The target is an S1 motif domain-containing protein from a Planctomycetota bacterium, possibly just one domain of it. Its binding site spans strands, neighboring loops and helical residues, mixing small nonpolar side chains with charged ones.

Target sequence: MSCDWLKPYIGCVVVCDLDEFYLVIGTLTDVSDLHLAFVDADLHDHREANSTKEVYVMETRKIGVRVNRARLAIPLHRLVGISRMDEVVA

The binder was a nanobody, which started as: ELQLVESGGGLVQAGGSLTVSCAASGRPLSTFVNGWSRQAPGKERELVAVISTTGILVYADTVKGRFTISRDNAKNTLYLQMNSLKPEDTAMYYCAAKSGPPTFKTYWGQGTQVTVSG

This is the structural model for those sequences.
Amino acid sequence: MSCDWLKPYIGCVVVCDLDEFYLVIGTLTDVSDLHLAFVDADLHDHREANSTKEVYVMETRKIGVRVNRARLAIPLHRLVGISRMDEVVA
Amino acid sequence: ELQLVESGGGLVQAGGSLTVSCAASGRPLSTFVNGWSRQAPGKERELVAVISTTGILVYADTVKGRFTISRDNAKNTLYLQMNSLKPEDTAMYYCAAKSGPPTFKTYWGQGTQVTVSG
């Protein structure tokens, strides 16, 4: 099944790279073949930032998730990559 | 610093009800995403219920309509009310709290056993 590889991330604070300039950082609560669902999420549009996505993620590690969505779902097909926040390296 | 202690597990007949509790000390649970997970023998741990820092409740499909997560901030205690219990609900039940920066560590309790006989 196409979403099974995501199941180990359920319950984790994760960084999701989406296509183009979007990031999602939040607590993953559910996955399906069509979507990922989060609570306490930051849906971030990095198009106009003065720094890199990597700097943004490291700032989040330092100051916490800048929650702007209490509940969020994103389409699975937009996912480029996923990592646990506690596994982000400098 | 944050410590989590589950209690209230036990043996219950199918169709019965049970409440498990997670007492927290050291820091307020309300500042964390809190949840319950369970692990049956030979199976992987699965997320059962979540309460977010803003009060959003999320349940696994297998427990929706039967289980209720709640938090009493004055007692710094997380609860899981389990109704209409089935033998497949038999598992060790763990509470968890997700910390924020800098570590984003998950704090786990020791677990409490729930056994449903049918």

Residues are numbered sequentially along each chain, not by an antibody scheme. All structures and binding effects here were computed rather than measured, and they may be mistaken. Each step made one substitution in the baseline, the best design up to that point.

The first step, S52K, was predicted to bind worse than the start. The binder's Ser52, in CDR2, had rested against the target's Val39. Lysine is much longer and charged, so it may have been hard to accommodate there, but the variant gave no reliable pose to inspect.

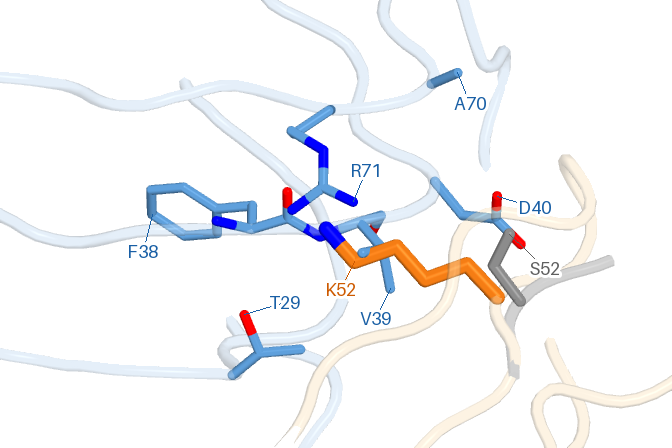
S52K laid onto the earlier design's pose, with the old side chain gray, the new one orange, and target residues including Val39, Asp40 and Arg71 blue. The close-ups each come from a single predicted structure, whose polar contacts are dashed; the discussion ignores those that don't recur across predictions.

S52T also underperformed in silico. Threonine keeps serine's hydroxyl and adds only a methyl group, yet this complex could not be placed with confidence either. Space beside the target's Val39 seemed tight.

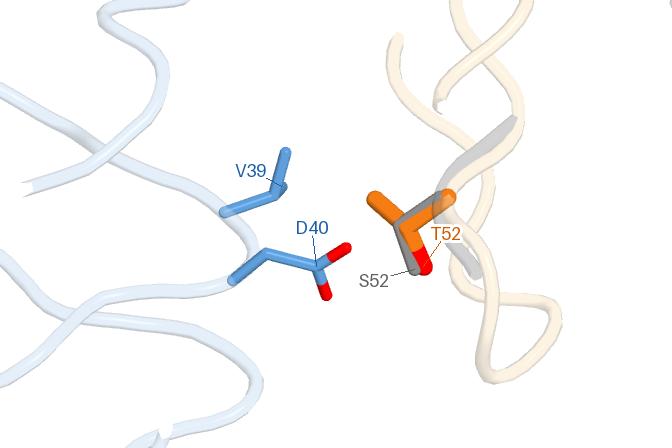
S52T overlaid on the earlier pose, beside the target's Val39 and Asp40.

In CDR3, F104H gave a poorer predicted binder. Phe104 had spread across the target's Val13, Thr60, Arg61, Gly64, Val65 and Met85. Histidine offers a smaller, more polar ring, but the uncertain model left its contacts unknown.

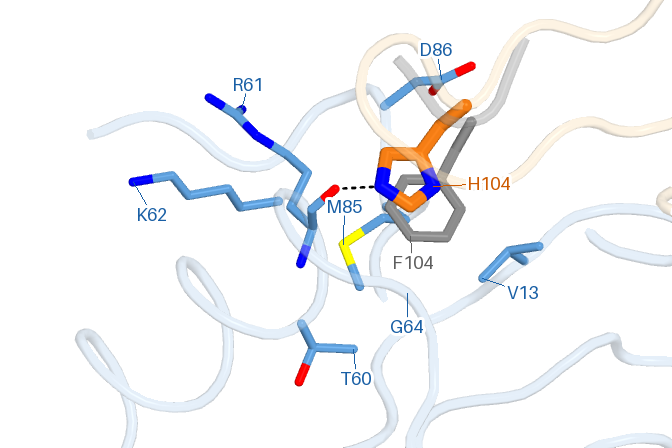
F104H among target residues including Val13, Thr60, Arg61 and Met85.

Back in CDR2, S52Y was inferior by the score. No dependable structure emerged, though a bulky ring in place of serine would plausibly crowd the target's Val39.

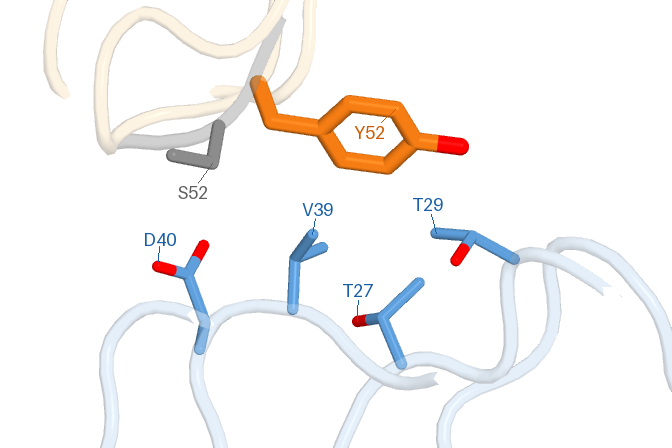
S52Y with the target's Thr27, Thr29, Val39 and Asp40.

P101W was predicted to destabilize the complex. Pro101, in CDR3, had lain along the target's Lys62, Ile63 and Gly64. The variant's placement was unresolved; tryptophan may simply have been too large for a loop passing so close to the target.

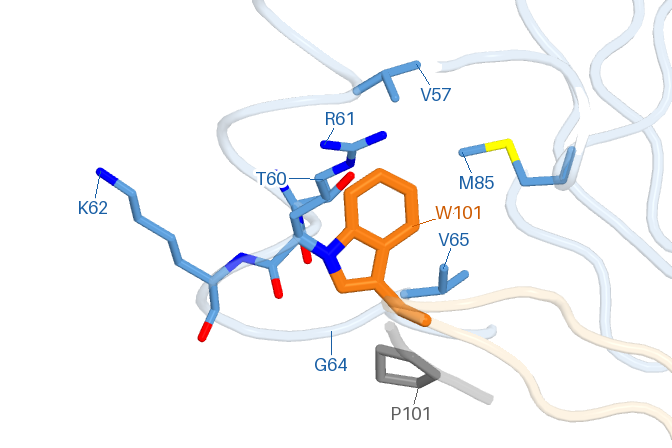
P101W near target residues including Arg61, Lys62 and Gly64.

V33R, in CDR1, underperformed the baseline in silico. Val33 had touched the target's Asp40, so an arginine might seem to offer a salt bridge. No trustworthy pose supported that pairing, a reminder that opposite charges also need suitable geometry.

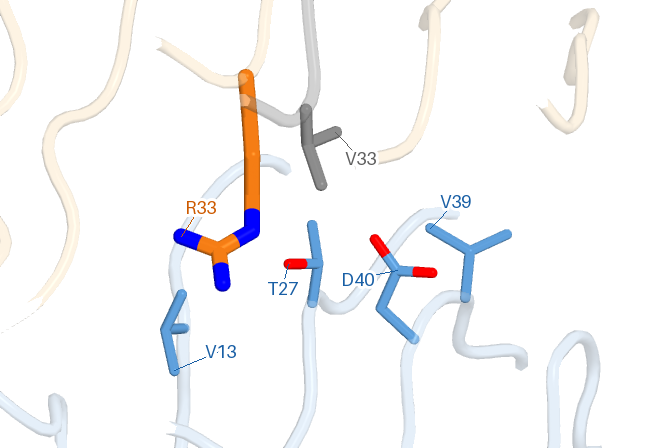
V33R with the target's Val13, Thr27, Val39 and Asp40.

I56V was predicted to bind better and became the baseline. Although one carbon smaller, valine kept this CDR2 position's contacts with the target's Val39 and Ala70, while the binder's Val50 gained a contact with the target's Thr29. Trimming the side chain may have let CDR2 settle more closely.

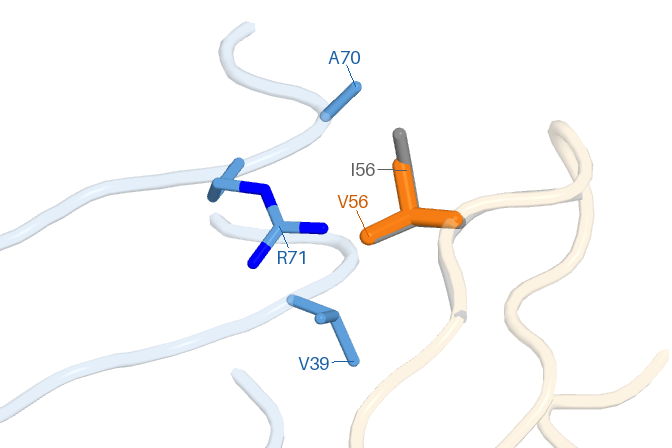
I56V beside the target's Val39, Ala70 and Arg71.

Against that new baseline, V33T was inferior by the score. Val33 now touched the target's Val39 as well as Asp40, whereas the threonine variant could not be positioned reliably. The two side chains have nearly the same shape, which suggests that valine's nonpolar character mattered.

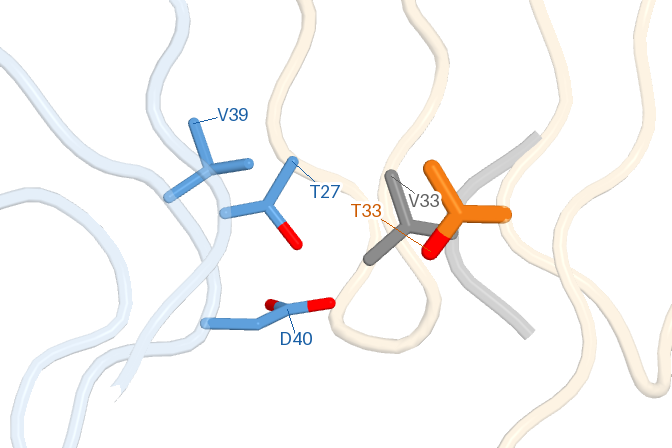
V33T with the target's Thr27, Val39 and Asp40.

T53R was predicted to bind far worse. Thr53, in CDR2, had sat against the target's Asp40 and hydrogen-bonded to it through both backbone and side chain. Arginine yielded no credible pose despite its complementary charge, perhaps because its length disrupted that close fit.

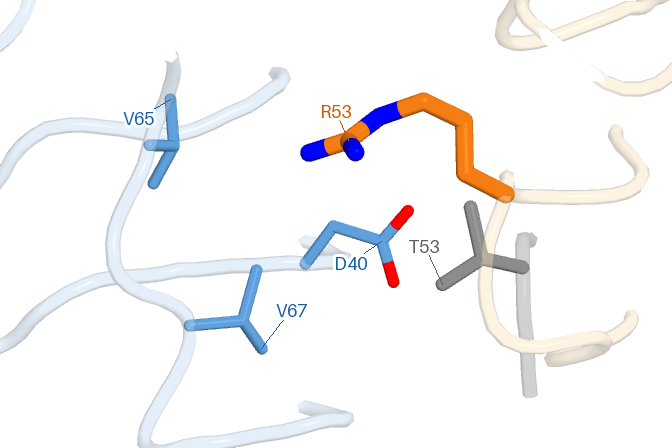
T53R with the target's Asp40, Val65 and Val67.

T53Y likewise made a much poorer predicted binder, with no settled arrangement on the target. Tyrosine has a hydroxyl too, but carries it at the far end of a large ring, probably a poor match for the short reach to the target's Asp40.

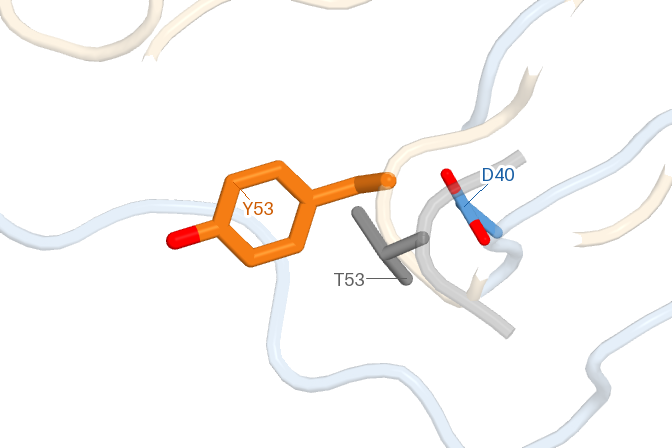
T53Y and the target's Asp40.

S52G came out about level by the score and was not carried forward. Glycine gave up serine's contact with the target's Val39 and only grazed Asp40. Meanwhile, the binder's Val56 reached the target's Arg71, and its Val58 reached Val39, possibly compensating. Removing this side chain appeared easier than enlarging it.

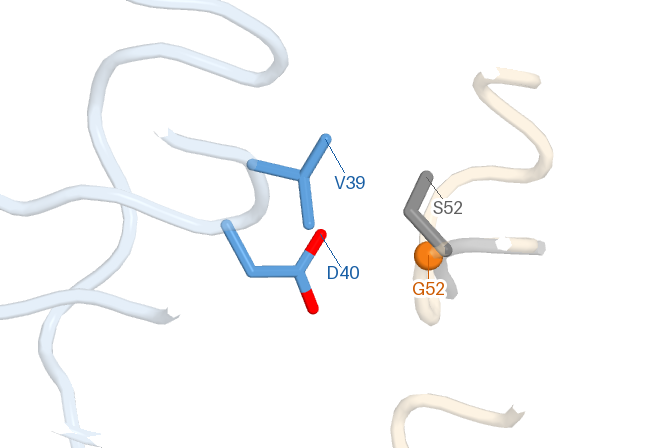
S52G beside the target's Val39 and Asp40.

K98I was predicted to stabilize the complex and joined I56V in the baseline. Lys98, in CDR3, had touched the target's Gly11 and hydrogen-bonded to its backbone. Isoleucine kept the contact without the bond. A compact nonpolar residue may have suited this spot because partly burying lysine's charge can cost more than a hydrogen bond repays.

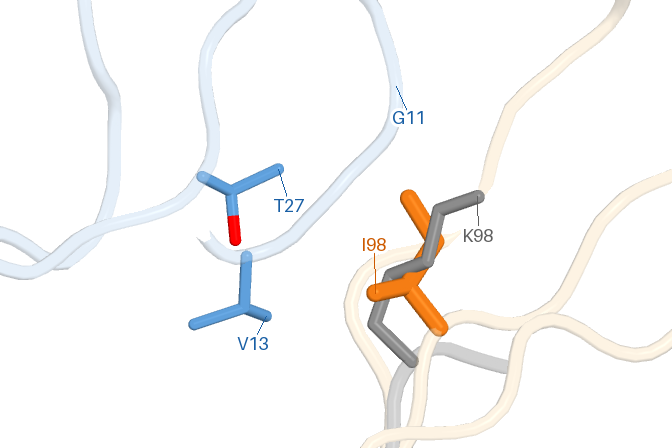
K98I with the target's Gly11, Val13 and Thr27.

Tried again on this baseline, F104H left predicted binding essentially unchanged and was not kept. Histidine lost phenylalanine's contacts with the target's Val13 and Thr60, retained Arg61 and Met85, reached Asp86, and hydrogen-bonded to the Arg61 backbone. Polar interactions may have offset the lost packing. Given its earlier result, this substitution's effect seemed to depend on the rest of the binder.

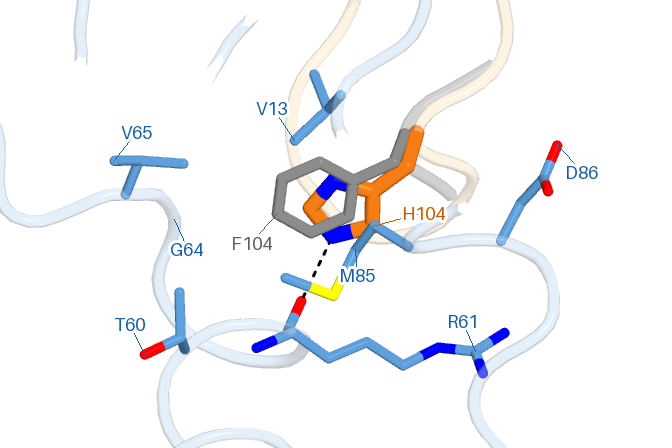
F104H among target residues including Val13, Arg61, Met85 and Asp86.

T53A performed about the same in silico, so the baseline stood. Alanine lost the side-chain hydrogen bond to the target's Asp40 but kept the backbone one. The binder's neighboring Thr54 also met Asp40 and formed its own backbone hydrogen bond to it. Small size at position 53 therefore looked more important than the hydroxyl.

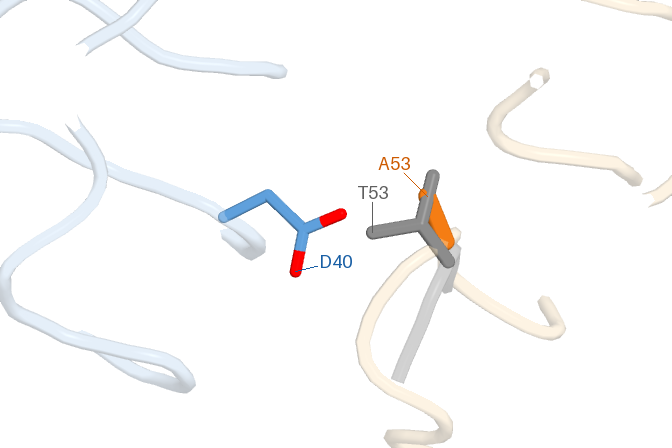
T53A and the target's Asp40.

V33Y was far inferior by the score. In this baseline, Val33 only brushed the target's Thr27, Val39 and Asp40. Tyrosine pressed more fully against Thr27 and Val39, and CDR2 gained contacts, but the binder's Val50 lost the target's Thr29. The ring may have shifted the binder's seating, although the contacts alone do not explain so large a drop.

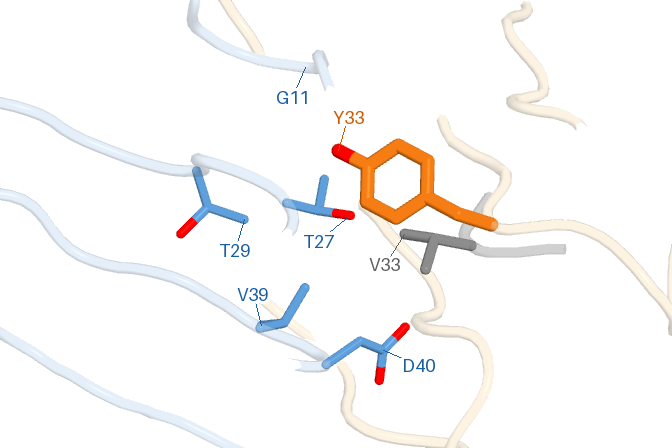
V33Y near target residues including Thr27, Thr29 and Val39.

A repeat of S52T was predicted to bind worse than the baseline. Threonine kept serine's contact with the target's Val39 and added Asp40, but the binder's Thr53 lost its hydrogen bonds to Asp40, and its Val50 parted from the target's Thr29. The extra methyl apparently displaced its neighbors, at a cost that new contacts from the binder's Val56 and Val58 did not cover.

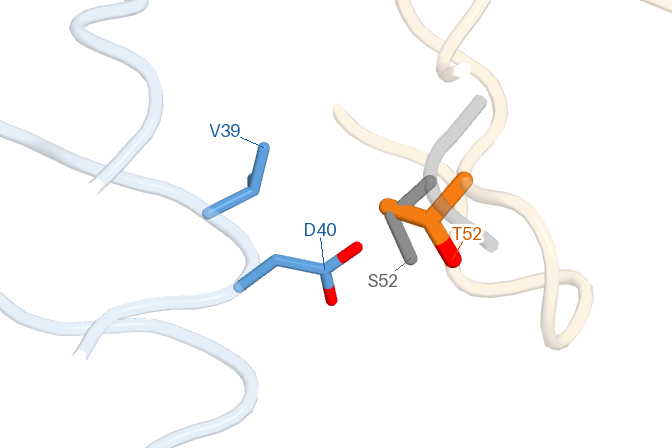
S52T beside the target's Val39 and Asp40.

P101G outperformed the baseline by a wide margin in silico and was kept. Where proline had lain against the target's Lys62, Ile63 and Gly64, glycine only skimmed Gly64. The gains came elsewhere: the binder's Val33 closed onto the target's Thr27 and Val39, and its Thr53 onto Asp40. Removing the rigid ring may have let CDR3 relax and the whole binder seat better, consistent with tryptophan's poor showing here.

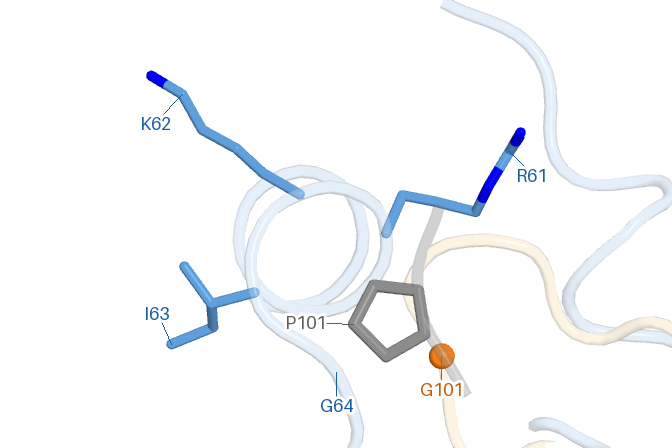
P101G with the target's Arg61, Lys62, Ile63 and Gly64.

V33L was a poorer predicted binder than this baseline. Valine had touched the target's Thr27, Val39 and Asp40, but leucine kept only Thr27. The binder's Val50 and Ile98 also lost the target's Thr29 and Thr27, respectively, although its Val56 gained Val39. Even a modestly longer nonpolar side chain seemed to prop the surfaces apart.

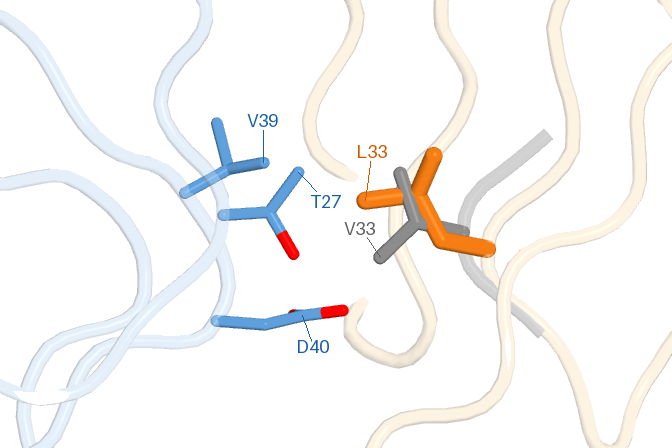
V33L with the target's Thr27, Val39 and Asp40.

The best design overall was I56V/K98I/P101G, predicted to bind far better than the start and with a confidently modelled interface: ELQLVESGGGLVQAGGSLTVSCAASGRPLSTFVNGWSRQAPGKERELVAVISTTGVLVYADTVKGRFTISRDNAKNTLYLQMNSLKPEDTAMYYCAAISGGPTFKTYWGQGTQVTVSG

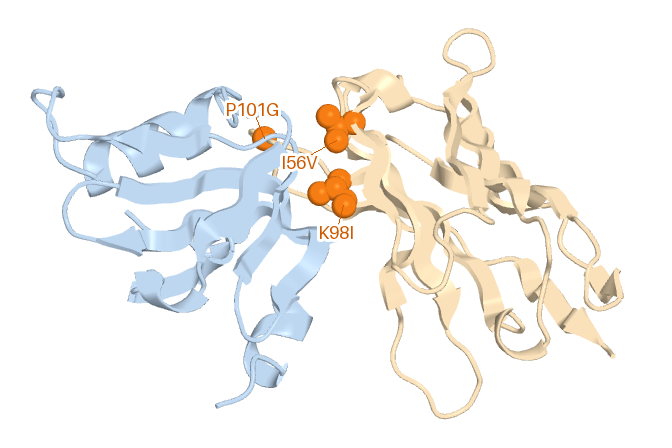
The whole final complex, with the target pale blue, the binder pale orange and the I56V/K98I/P101G positions as orange spheres.

Against this target, the predictions favor a compact CDR2 lying close to the target's Thr29, Val39, Asp40, Ala70 and Arg71. On the binder, that means serine or glycine at 52, threonine or alanine at 53, and valine over isoleucine at 56, with hydrogen bonding to Asp40 preserved. In the final model, the binder's Val50 met Thr29, its Leu57 backbone bonded to Arg71, and its framework Leu47 touched Ile10, though none of these was varied. In CDR1, position 33 favors the small, nonpolar valine over every larger or more polar replacement tried.

In CDR3, the predictions favor nonpolar isoleucine at 98, against the target's Gly11 and Thr27, and flexible glycine at 101. Beside it, the binder's Gly100 formed a backbone-to-backbone hydrogen bond with the target's Val65 in the final model. Phenylalanine at 104 covers the target's Val13, Thr60, Arg61 and Met85, with histidine matching it in only one of two backgrounds. Above all, the predictions argue against added bulk at binder positions 33, 52, 53 and 101, even where a complementary charge or an extra contact looks tempting.